Client: What surface does this nanobody cover on bacterial ribosome hibernation promoting factor?

The target sequence: MKVELTSRHYEVPDRVKKYVNDEVSKLEKIHSKIVNCKVILDKSKEGEMAEINLHVSQKDFVISETSDDIIKSIDLAVAKMERQLKRFKGKRYSNARAINSRENL

The starting nanobody: ELQLVESGGGLVQAGGSLTVSCAASGREFSLNVLGWSRQAPGKERELVAVIDKDDKTIYADTVKGRFTISRDNAKNTLYLQMNSLKPEDTAMYYCAARGPFRSSFEYWGQGTQVTVSG

Computed backbone of the complex, before any changes:
């Protein structure tokens, strides 16, 4: 999967670039036929926006999230994209990862 | 691809000390929330310590004052220093990571066994 990161009105720190690459790489585990992934980050008066555009062999998926924190927007966009890809493959989200949320400190 | 590998488990006498480590491969974790969980035989998995990207820490009441979580972002390594160990601390210890705004831990290691005798 080829990942392209573009920014608007925002110089992206290296830590955020690496975080984006790590988080979107999880999508390849859900669907093996992702051709490319385009990520757009923007900080404007409307908020801090992360948009993820996935090109899958037969279909495009676009998720855009805006919040007061760019990392929060990235996390929300990736989570929604994961759900979209799982529905596309017919997989259901497992409760196995929620086992530890009962023990949150 | 993100992989977590624990090490440093073993057999220790009650009252002793042990440090377990978790190495992350292929990725930098400086923005992640990291944690240690444990599971004893026949019991539910228990989150024992959490550290955020700003080194703010939270501990379970059962380990407070005895366990110390720390991270070394340059080495992509998470540590748990365990002091004053008790037989009830016997468990498989797992390291975990999540995005700072995700609701649950998503990346898990295979675990390292800690056995406290006496």
């Amino acid at each position: 999967m080829k990942v392209e990161l573009t920014s608007r009105h925002y110089e992206v720190p290296d830590r955020v670039k690496k975080y984006v690459n790590d988080e979107v790489s999880k999508l390849e585990k859900i669907h093996s036929k992702i051709v490319n992934c385009k990520v757009i980050l923007d900080k404007s008066k409307e908020g801090e926006m992360a948009e993820i555009n996935l090109h899958v062999s037969q279909k495009d998926f676009v998720i855009s999230e805006t919040s007061d924190d760019i990392i929060k927007s990235i996390d929300l966009a990736v989570a929604k994209m994961e759900r979209q890809l799982k529905r596309f493959k017919g997989k259901r989200y497992s409760n196995a990862r929620a086992i530890n949320s009962r023990e949150n400190l | 691809e993100l992989q977590l590998v624990e090490s440093g488990g073993g057999l220790v006498q009650a009252g002793g000390s042990l440090t377990v480590s978790c190495a992350a491969s292929g990725r930098e974790f400086s923005l992640n929330v990291l944690g240690w969980s444990r599971q004893a035989p026949g019991k539910e998995r228990e989150l024992v310590a959490v550290i955020d990207k700003d080194d703010k820490t939270i501990y379970a009441d059962t380990v407070k004052g005895r366990f110390t979580i720390s991270r070394d972002n340059a080495k992509n390594t998470l540590y748990l220093q365990m002091n004053s160990l008790k037989p009830e601390d016997t468990a498989m210890y797992y390291c975990a990571a999540r995005g700072p705004f995700r609701s649950s831990f998503e990346y898990w290691g295979q675990g390292t066994q800690v056995t406290v005798s006496g």

Consultant: It mainly covers two helices, where charged side chains surround a few hydrophobic ones. Every structure and binding outcome we discuss is a computational prediction, not a measurement. Numbering runs sequentially along each chain, without an antibody scheme.

The binder's CDR1 loop meets target R15, Y19 and D22 on the first helix. CDR3 spans both helices, reaching target E23 and K26 on the first and the stretch from I71 to E82 on the second. Each design is compared with the parent sequence, meaning the best one so far.

Client: What does Y59V do in CDR2?

Consultant: Predicted binding is improved, and V59 enters the parent sequence. Neither tyrosine nor valine keeps a steady contact with the target here. Binder L31 gains packing against target V16, so the benefit may be indirect.

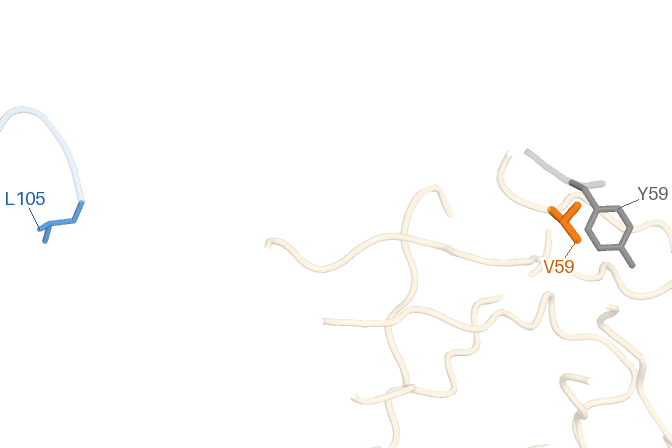
Y59V is shown with target L105, with the old side chain gray, the new one orange and the target residue blue. Each close-up shows one of several predicted models, with close polar atoms joined by dashes; only those that persist from model to model count as bonds in the text.

Client: And S30L+Y107R, in CDR1 and CDR3?

Consultant: The predicted effect is strongly negative. In the parent sequence, binder S30 grazes target R15, while binder Y107 lies against target K26 and hydrogen-bonds to E23 and the D22 backbone. The new design cannot be placed reliably, and neither substitution can be blamed alone.

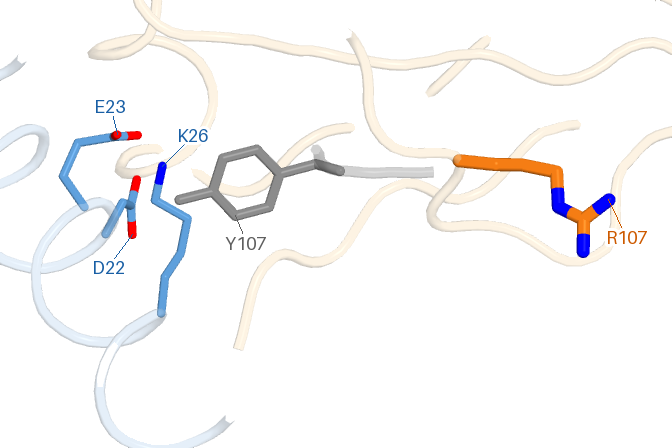
Y107R is laid onto the earlier pose beside target D22, E23 and K26.

Client: What about a larger ring in CDR3, with F101W?

Consultant: Predicted binding is essentially unchanged, so the parent sequence stays. Both rings rest against target D69, I71, K72 and D75, with the same backbone hydrogen bond to D75. Tryptophan finds no new partner, and binder E28 loses its packing with target K18.

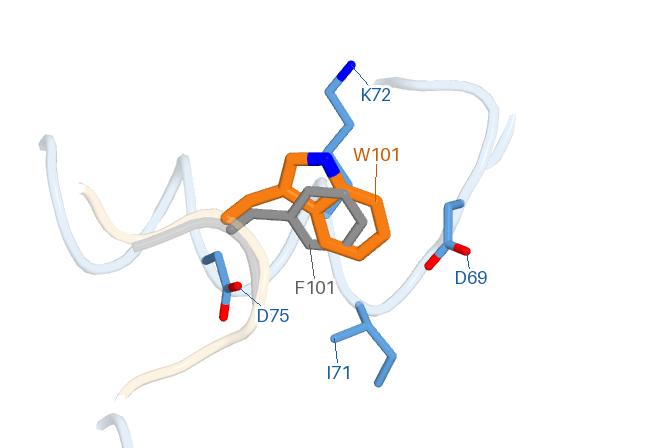
F101W is shown with target D69, I71, K72 and D75.

Client: How does S30E fare in CDR1?

Consultant: Predicted binding is reduced. Glutamate turns serine's faint contact with target R15 into a salt bridge, which looks favorable, so the contacts do not explain the result. Possibly the charge pair fails to repay the cost of shedding water.

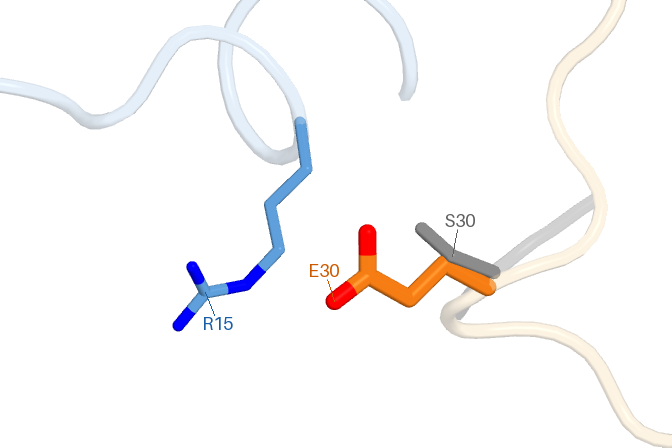
S30E is shown with target R15.

Client: What happens with F101W+Y107T, both in CDR3?

Consultant: The predicted effect is positive, and both substitutions are carried forward. Binder W101 holds target I71, K72 and D75, while T107 gives up tyrosine's contacts with target D22, E23 and K26. The pose shifts, and binder R102 gains a salt bridge to target E23. Since F101W alone is neutral, the smaller threonine may allow a better fit, perhaps in concert with tryptophan.

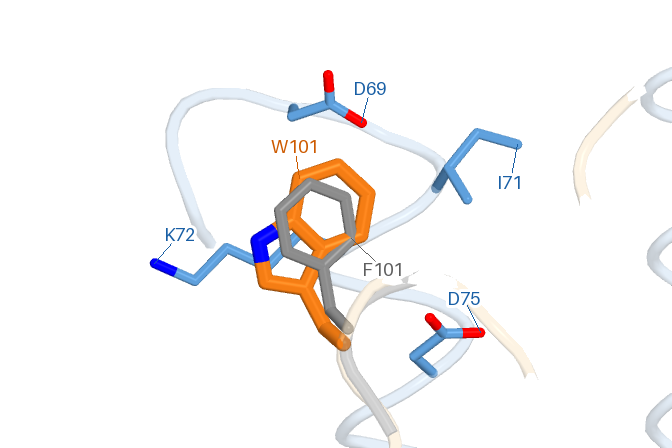
F101W is shown with target D69, I71, K72 and D75, with the old binder laid onto the new pose.

Client: What about E28N+W101F, across CDR1 and CDR3?

Consultant: Predicted binding is sharply reduced. Binder E28 normally lies against target K18 and makes a backbone hydrogen bond to D22. Asparagine is shorter and uncharged, and phenylalanine offers target I71 and K72 a smaller ring. No dependable pose emerges to show which matters.

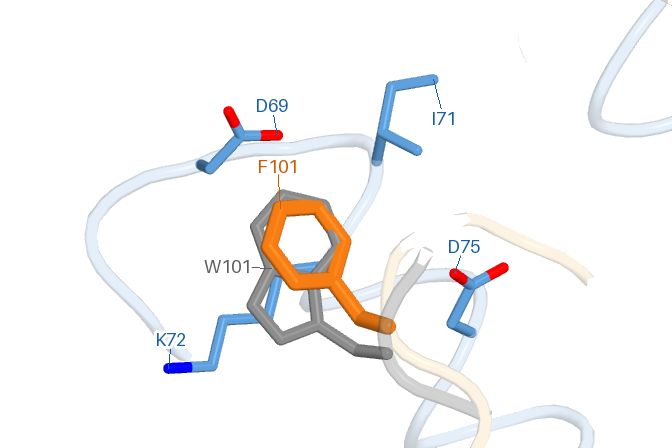
W101F is shown with target D69, I71, K72 and D75.

Client: Suppose the CDR3 proline moves, through P100V+S103P?

Consultant: That has a large negative predicted effect, leaving the binder's placement uncertain. Binder P100 sits against target I71, whereas S103 has no steady partner. Proline restricts the backbone, so removing one and adding another may reshape the loop carrying W101 and R102.

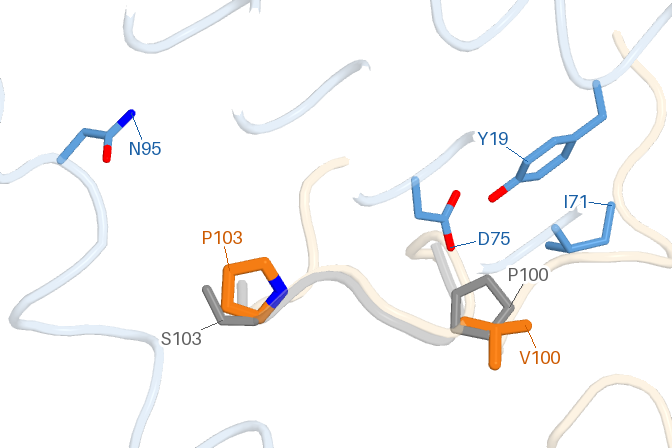
P100V+S103P is shown with target Y19, I71, D75 and N95.

Client: And G26T+S30G in CDR1?

Consultant: Predicted binding is greatly reduced. Binder T26 only brushes target K18 and D22, and G30 loses serine's light contact with target R15. The pose shifts, separating binder L31 from target V16 and costing binder E106 its packing with target K26. Relocating a flexible glycine may change the loop's preferred shape.

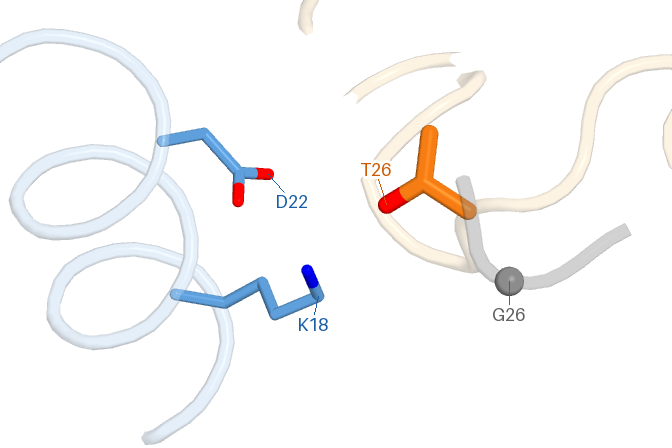
G26T is shown with target K18 and D22, with the old binder laid onto the new pose.

Client: What does S30E+N32F do in that loop?

Consultant: Predicted binding is greatly improved, and both substitutions join the parent sequence. Binder E30 lies along target R15 and forms a salt bridge with it. F32 settles against target Y19 and E23, which asparagine hardly reaches. In the shifted pose, binder E1 and L2 gain backbone hydrogen bonds to target D22 and binder E28 meets target Y19, though binder E106 loses its salt bridge to target K26.

S30E alone is unfavorable in an earlier parent sequence, so the aromatic ring may supply packing that makes the charge pair useful. This design does not separate their contributions.

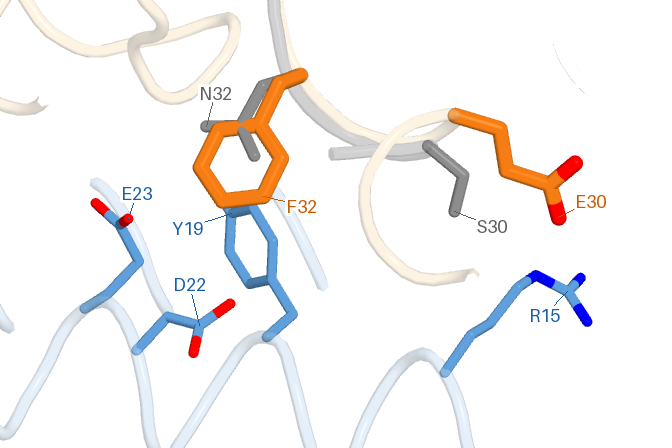
S30E+N32F is shown with target R15, Y19, D22 and E23.

Client: How about E28Y+P100R, in CDR1 and CDR3?

Consultant: The predicted effect is strongly negative, with no trustworthy pose. Binder E28 fits among target R15, K18, Y19 and D22, where a bulky ring may be hard to accommodate. P100R replaces a compact, rigid neighbor of target I71 with a long, charged one. Either could be responsible.

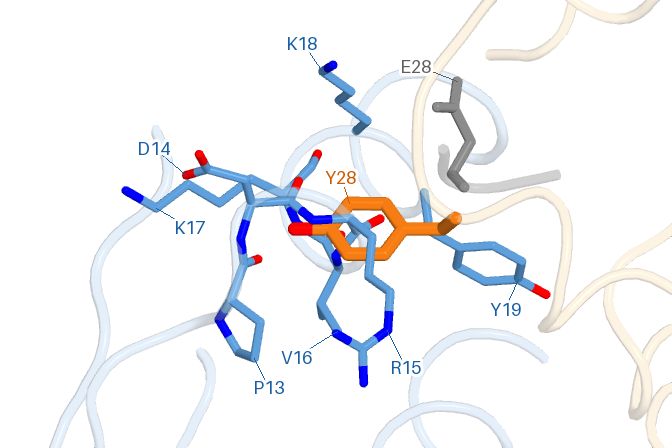
E28Y is laid onto the earlier pose beside target residues P13 through Y19.

Client: And E106N+T107Y in CDR3?

Consultant: Predicted binding is much reduced. Binder Y107 replaces threonine's hydrogen bond to target K26 with packing along D22, E23 and K26 and a hydrogen bond to E23, while binder N106 makes only glancing contacts. But the pose moves, and binder E28, E30 and L31 lose packing with target D22, R15 and V16, respectively. The local gain seems to come at CDR1's expense.

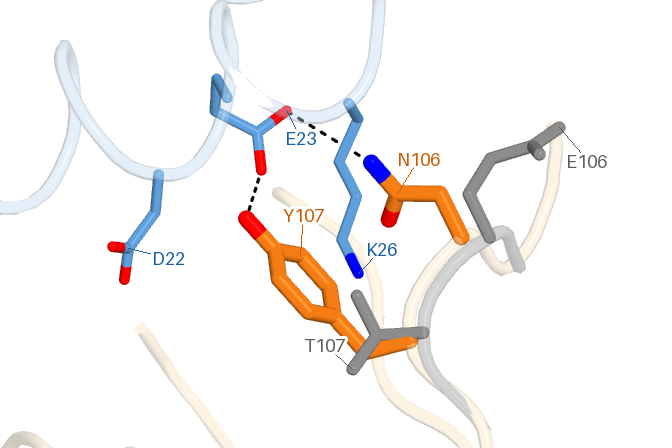
E106N+T107Y is shown with target D22, E23 and K26, with the old binder laid onto the new pose.

Client: What if F32N+V59Y restores two starting residues?

Consultant: Predicted binding is markedly reduced. Binder N32 scarcely reaches target Y19, giving up the ring's packing with Y19 and E23. Binder E28 also loses packing with target R15 and Y19, despite gaining a salt bridge to K18. Position 59 has no steady contact either way, which points toward the lost ring, although the earlier Y59V result suggests both reversals could matter.

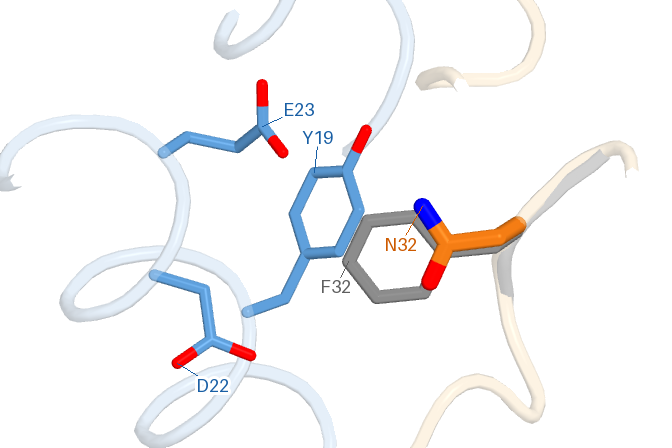
F32N is shown with target Y19, D22 and E23.

Client: What does E106N do alone?

Consultant: Its predicted effect is negative. Glutamate only skims target K26 and K29, whereas asparagine hydrogen-bonds to target E23 and K26. However, the pose shifts and binder E28 loses packing with target K18 and Y19, which may outweigh those bonds. The drop is smaller than with E106N+T107Y, suggesting that tyrosine adds a penalty there.

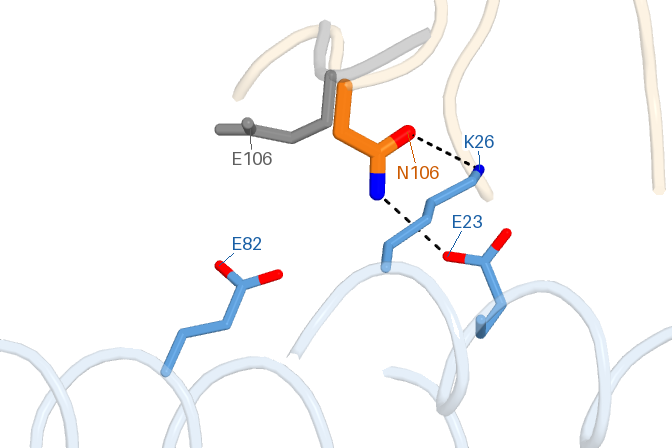
E106N is shown with target E23, K26 and E82, with the old binder laid onto the new pose.

Client: How does G99R+W101F fare in CDR3?

Consultant: Predicted binding is severely reduced, and the binder has no reliable placement. Binder G99 lies just within reach of target Y19, E23 and D75. Those acids might seem to invite arginine, but there may be too little room. The ring at 101 also shrinks, so crowding is only one possible cause.

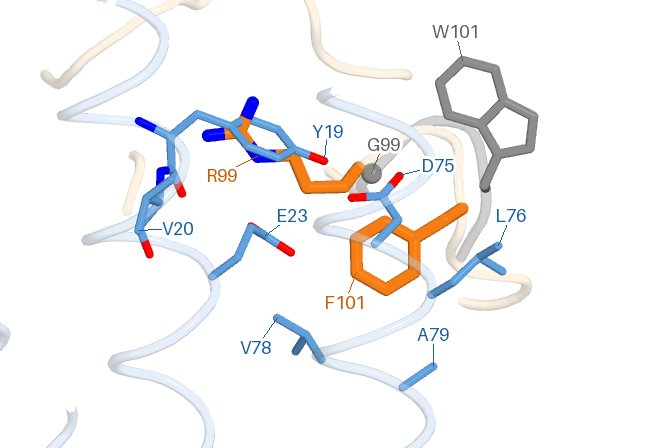
G99R+W101F is laid onto the earlier pose beside target Y19, V20, E23, D75, L76, V78 and A79.

Client: What about enlarging the CDR1 ring with F32W?

Consultant: The predicted effect is strongly negative. Tryptophan still meets target Y19 and E23 and adds D22, but the pose changes. Binder E28 loses packing with target Y19 and D22, and binder R102 comes near the like-charged target K26. Phenylalanine seems to be the better size for this spot.

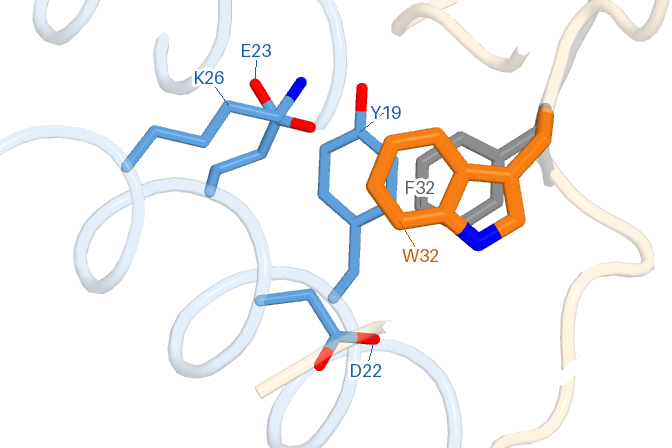
F32W is shown with target Y19, D22, E23 and K26.

Client: And E30G+W101F?

Consultant: Predicted binding is greatly reduced. Binder G30 cannot supply glutamate's packing or salt bridge with target R15, and in the shifted pose binder E28 loses packing with target K18 and Y19. Binder F101 keeps tryptophan's partners, so the contacts implicate position 30, without isolating it.

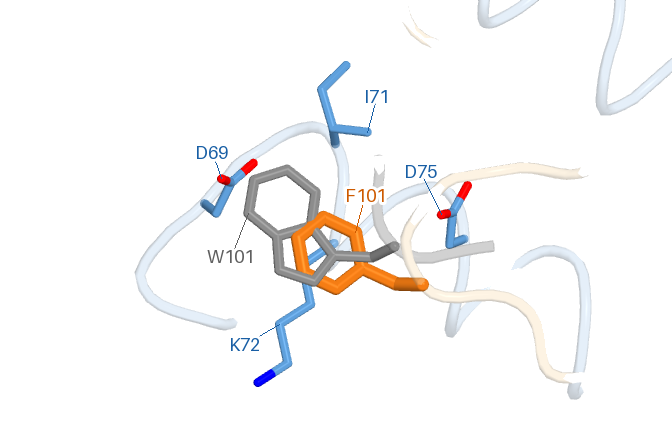
W101F is shown with target D69, I71, K72 and D75.

Client: What happens with G99A+R102N in CDR3?

Consultant: There is a large negative predicted effect, and no convincing pose. Binder R102 links the helices through salt bridges to target E23 and E82 while resting against D75 and A79. Asparagine has neither the charge nor the reach for that role. Alanine at binder position 99 may also crowd the interface or restrict the loop.

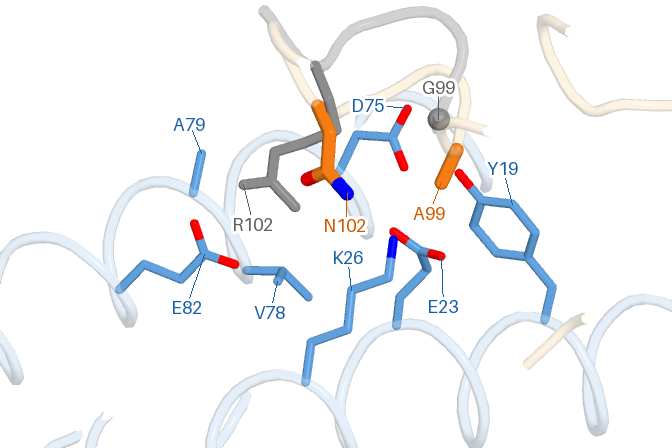
G99A+R102N is laid onto the earlier pose beside target Y19, E23, K26, D75, V78, A79 and E82.

Client: How does E28N behave by itself?

Consultant: Predicted binding is sharply reduced. Removing a negative charge near target D22 might sound helpful, but asparagine only grazes target R15, K18 and Y19, where glutamate fits closely. The pose shifts, and binder E30 loses its packing and salt bridge with target R15. E28 probably helps hold CDR1 against this helix.

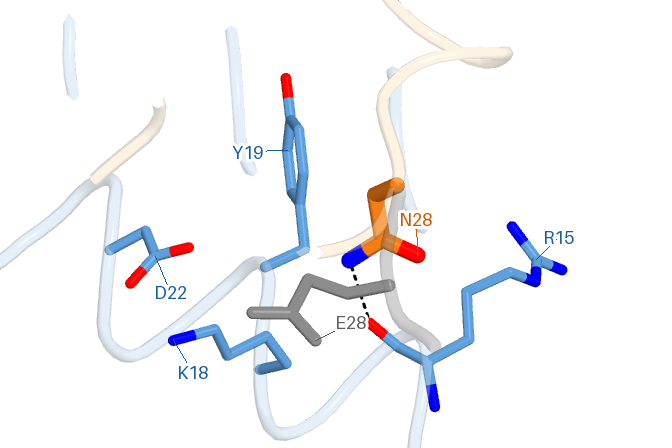
E28N is shown with target R15, K18, Y19 and D22.

Client: And L31N+T107I, in CDR1 and CDR3?

Consultant: The predicted effect is strongly negative, with the binder's position unresolved. L31N puts a polar amide where leucine nestles against target R15, V16 and Y19. T107I removes the hydroxyl available to hydrogen-bond with target K26. Either loss is a plausible cause.

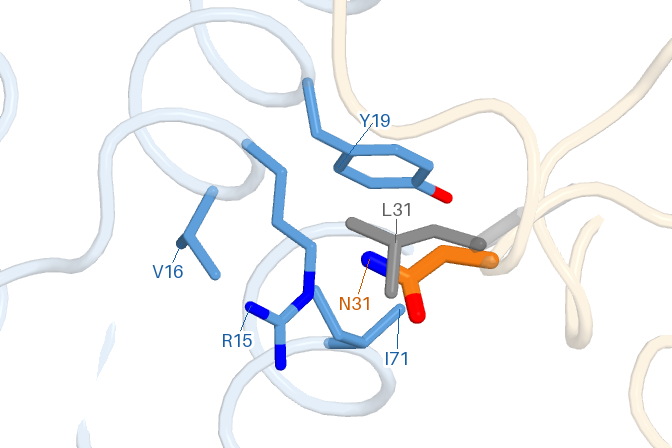
L31N is laid onto the earlier pose beside target R15, V16, Y19 and I71.

Client: Which design comes out best overall?

Consultant: It is S30E+N32F+Y59V+F101W+Y107T. Its predicted binding is greatly improved over the start, and its interface is modelled with confidence.

Its sequence: ELQLVESGGGLVQAGGSLTVSCAASGREFELFVLGWSRQAPGKERELVAVIDKDDKTIVADTVKGRFTISRDNAKNTLYLQMNSLKPEDTAMYYCAARGPWRSSFETWGQGTQVTVSG

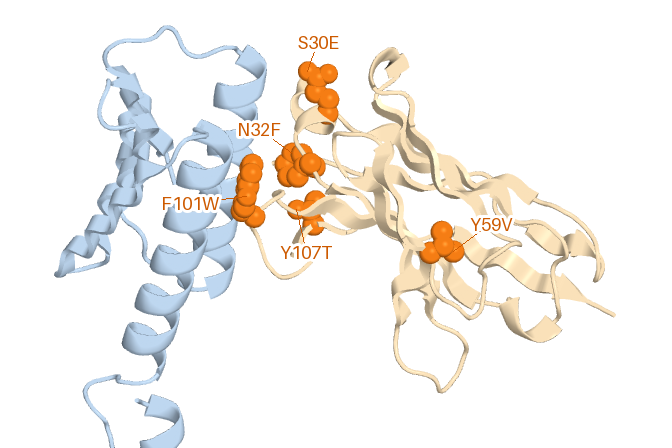
The whole final complex is shown with the target pale blue, the binder pale orange and the side chains that differ from the start as orange spheres.

Client: What does this target want from a binder, then?

Consultant: The predictions favor a CDR1 fitted closely to the first helix. That means glutamate at 28 along target R15, K18, Y19 and D22, a hydrophobic leucine at 31 against target V16 and Y19, and phenylalanine at 32 against target Y19 and E23. In that setting, they also favor glutamate at 30, paired with target R15.

In CDR3, they favor glycine at 99, proline at 100 beside target I71, an aromatic ring at 101 over target I71, K72 and D75, and arginine at 102 between target E23 and E82. Most of that evidence comes from paired substitutions, so the individual requirements are less certain. Glutamate at 106 and a small threonine at 107 are also preferred, as is valine at 59 in CDR2, apparently for indirect reasons.

The predictions argue against asparagine at 28, tryptophan at 32 and relocating the loops' glycine or proline. They also discourage adding a local contact when it costs CDR1 its packing along the target helix from R15 to D22.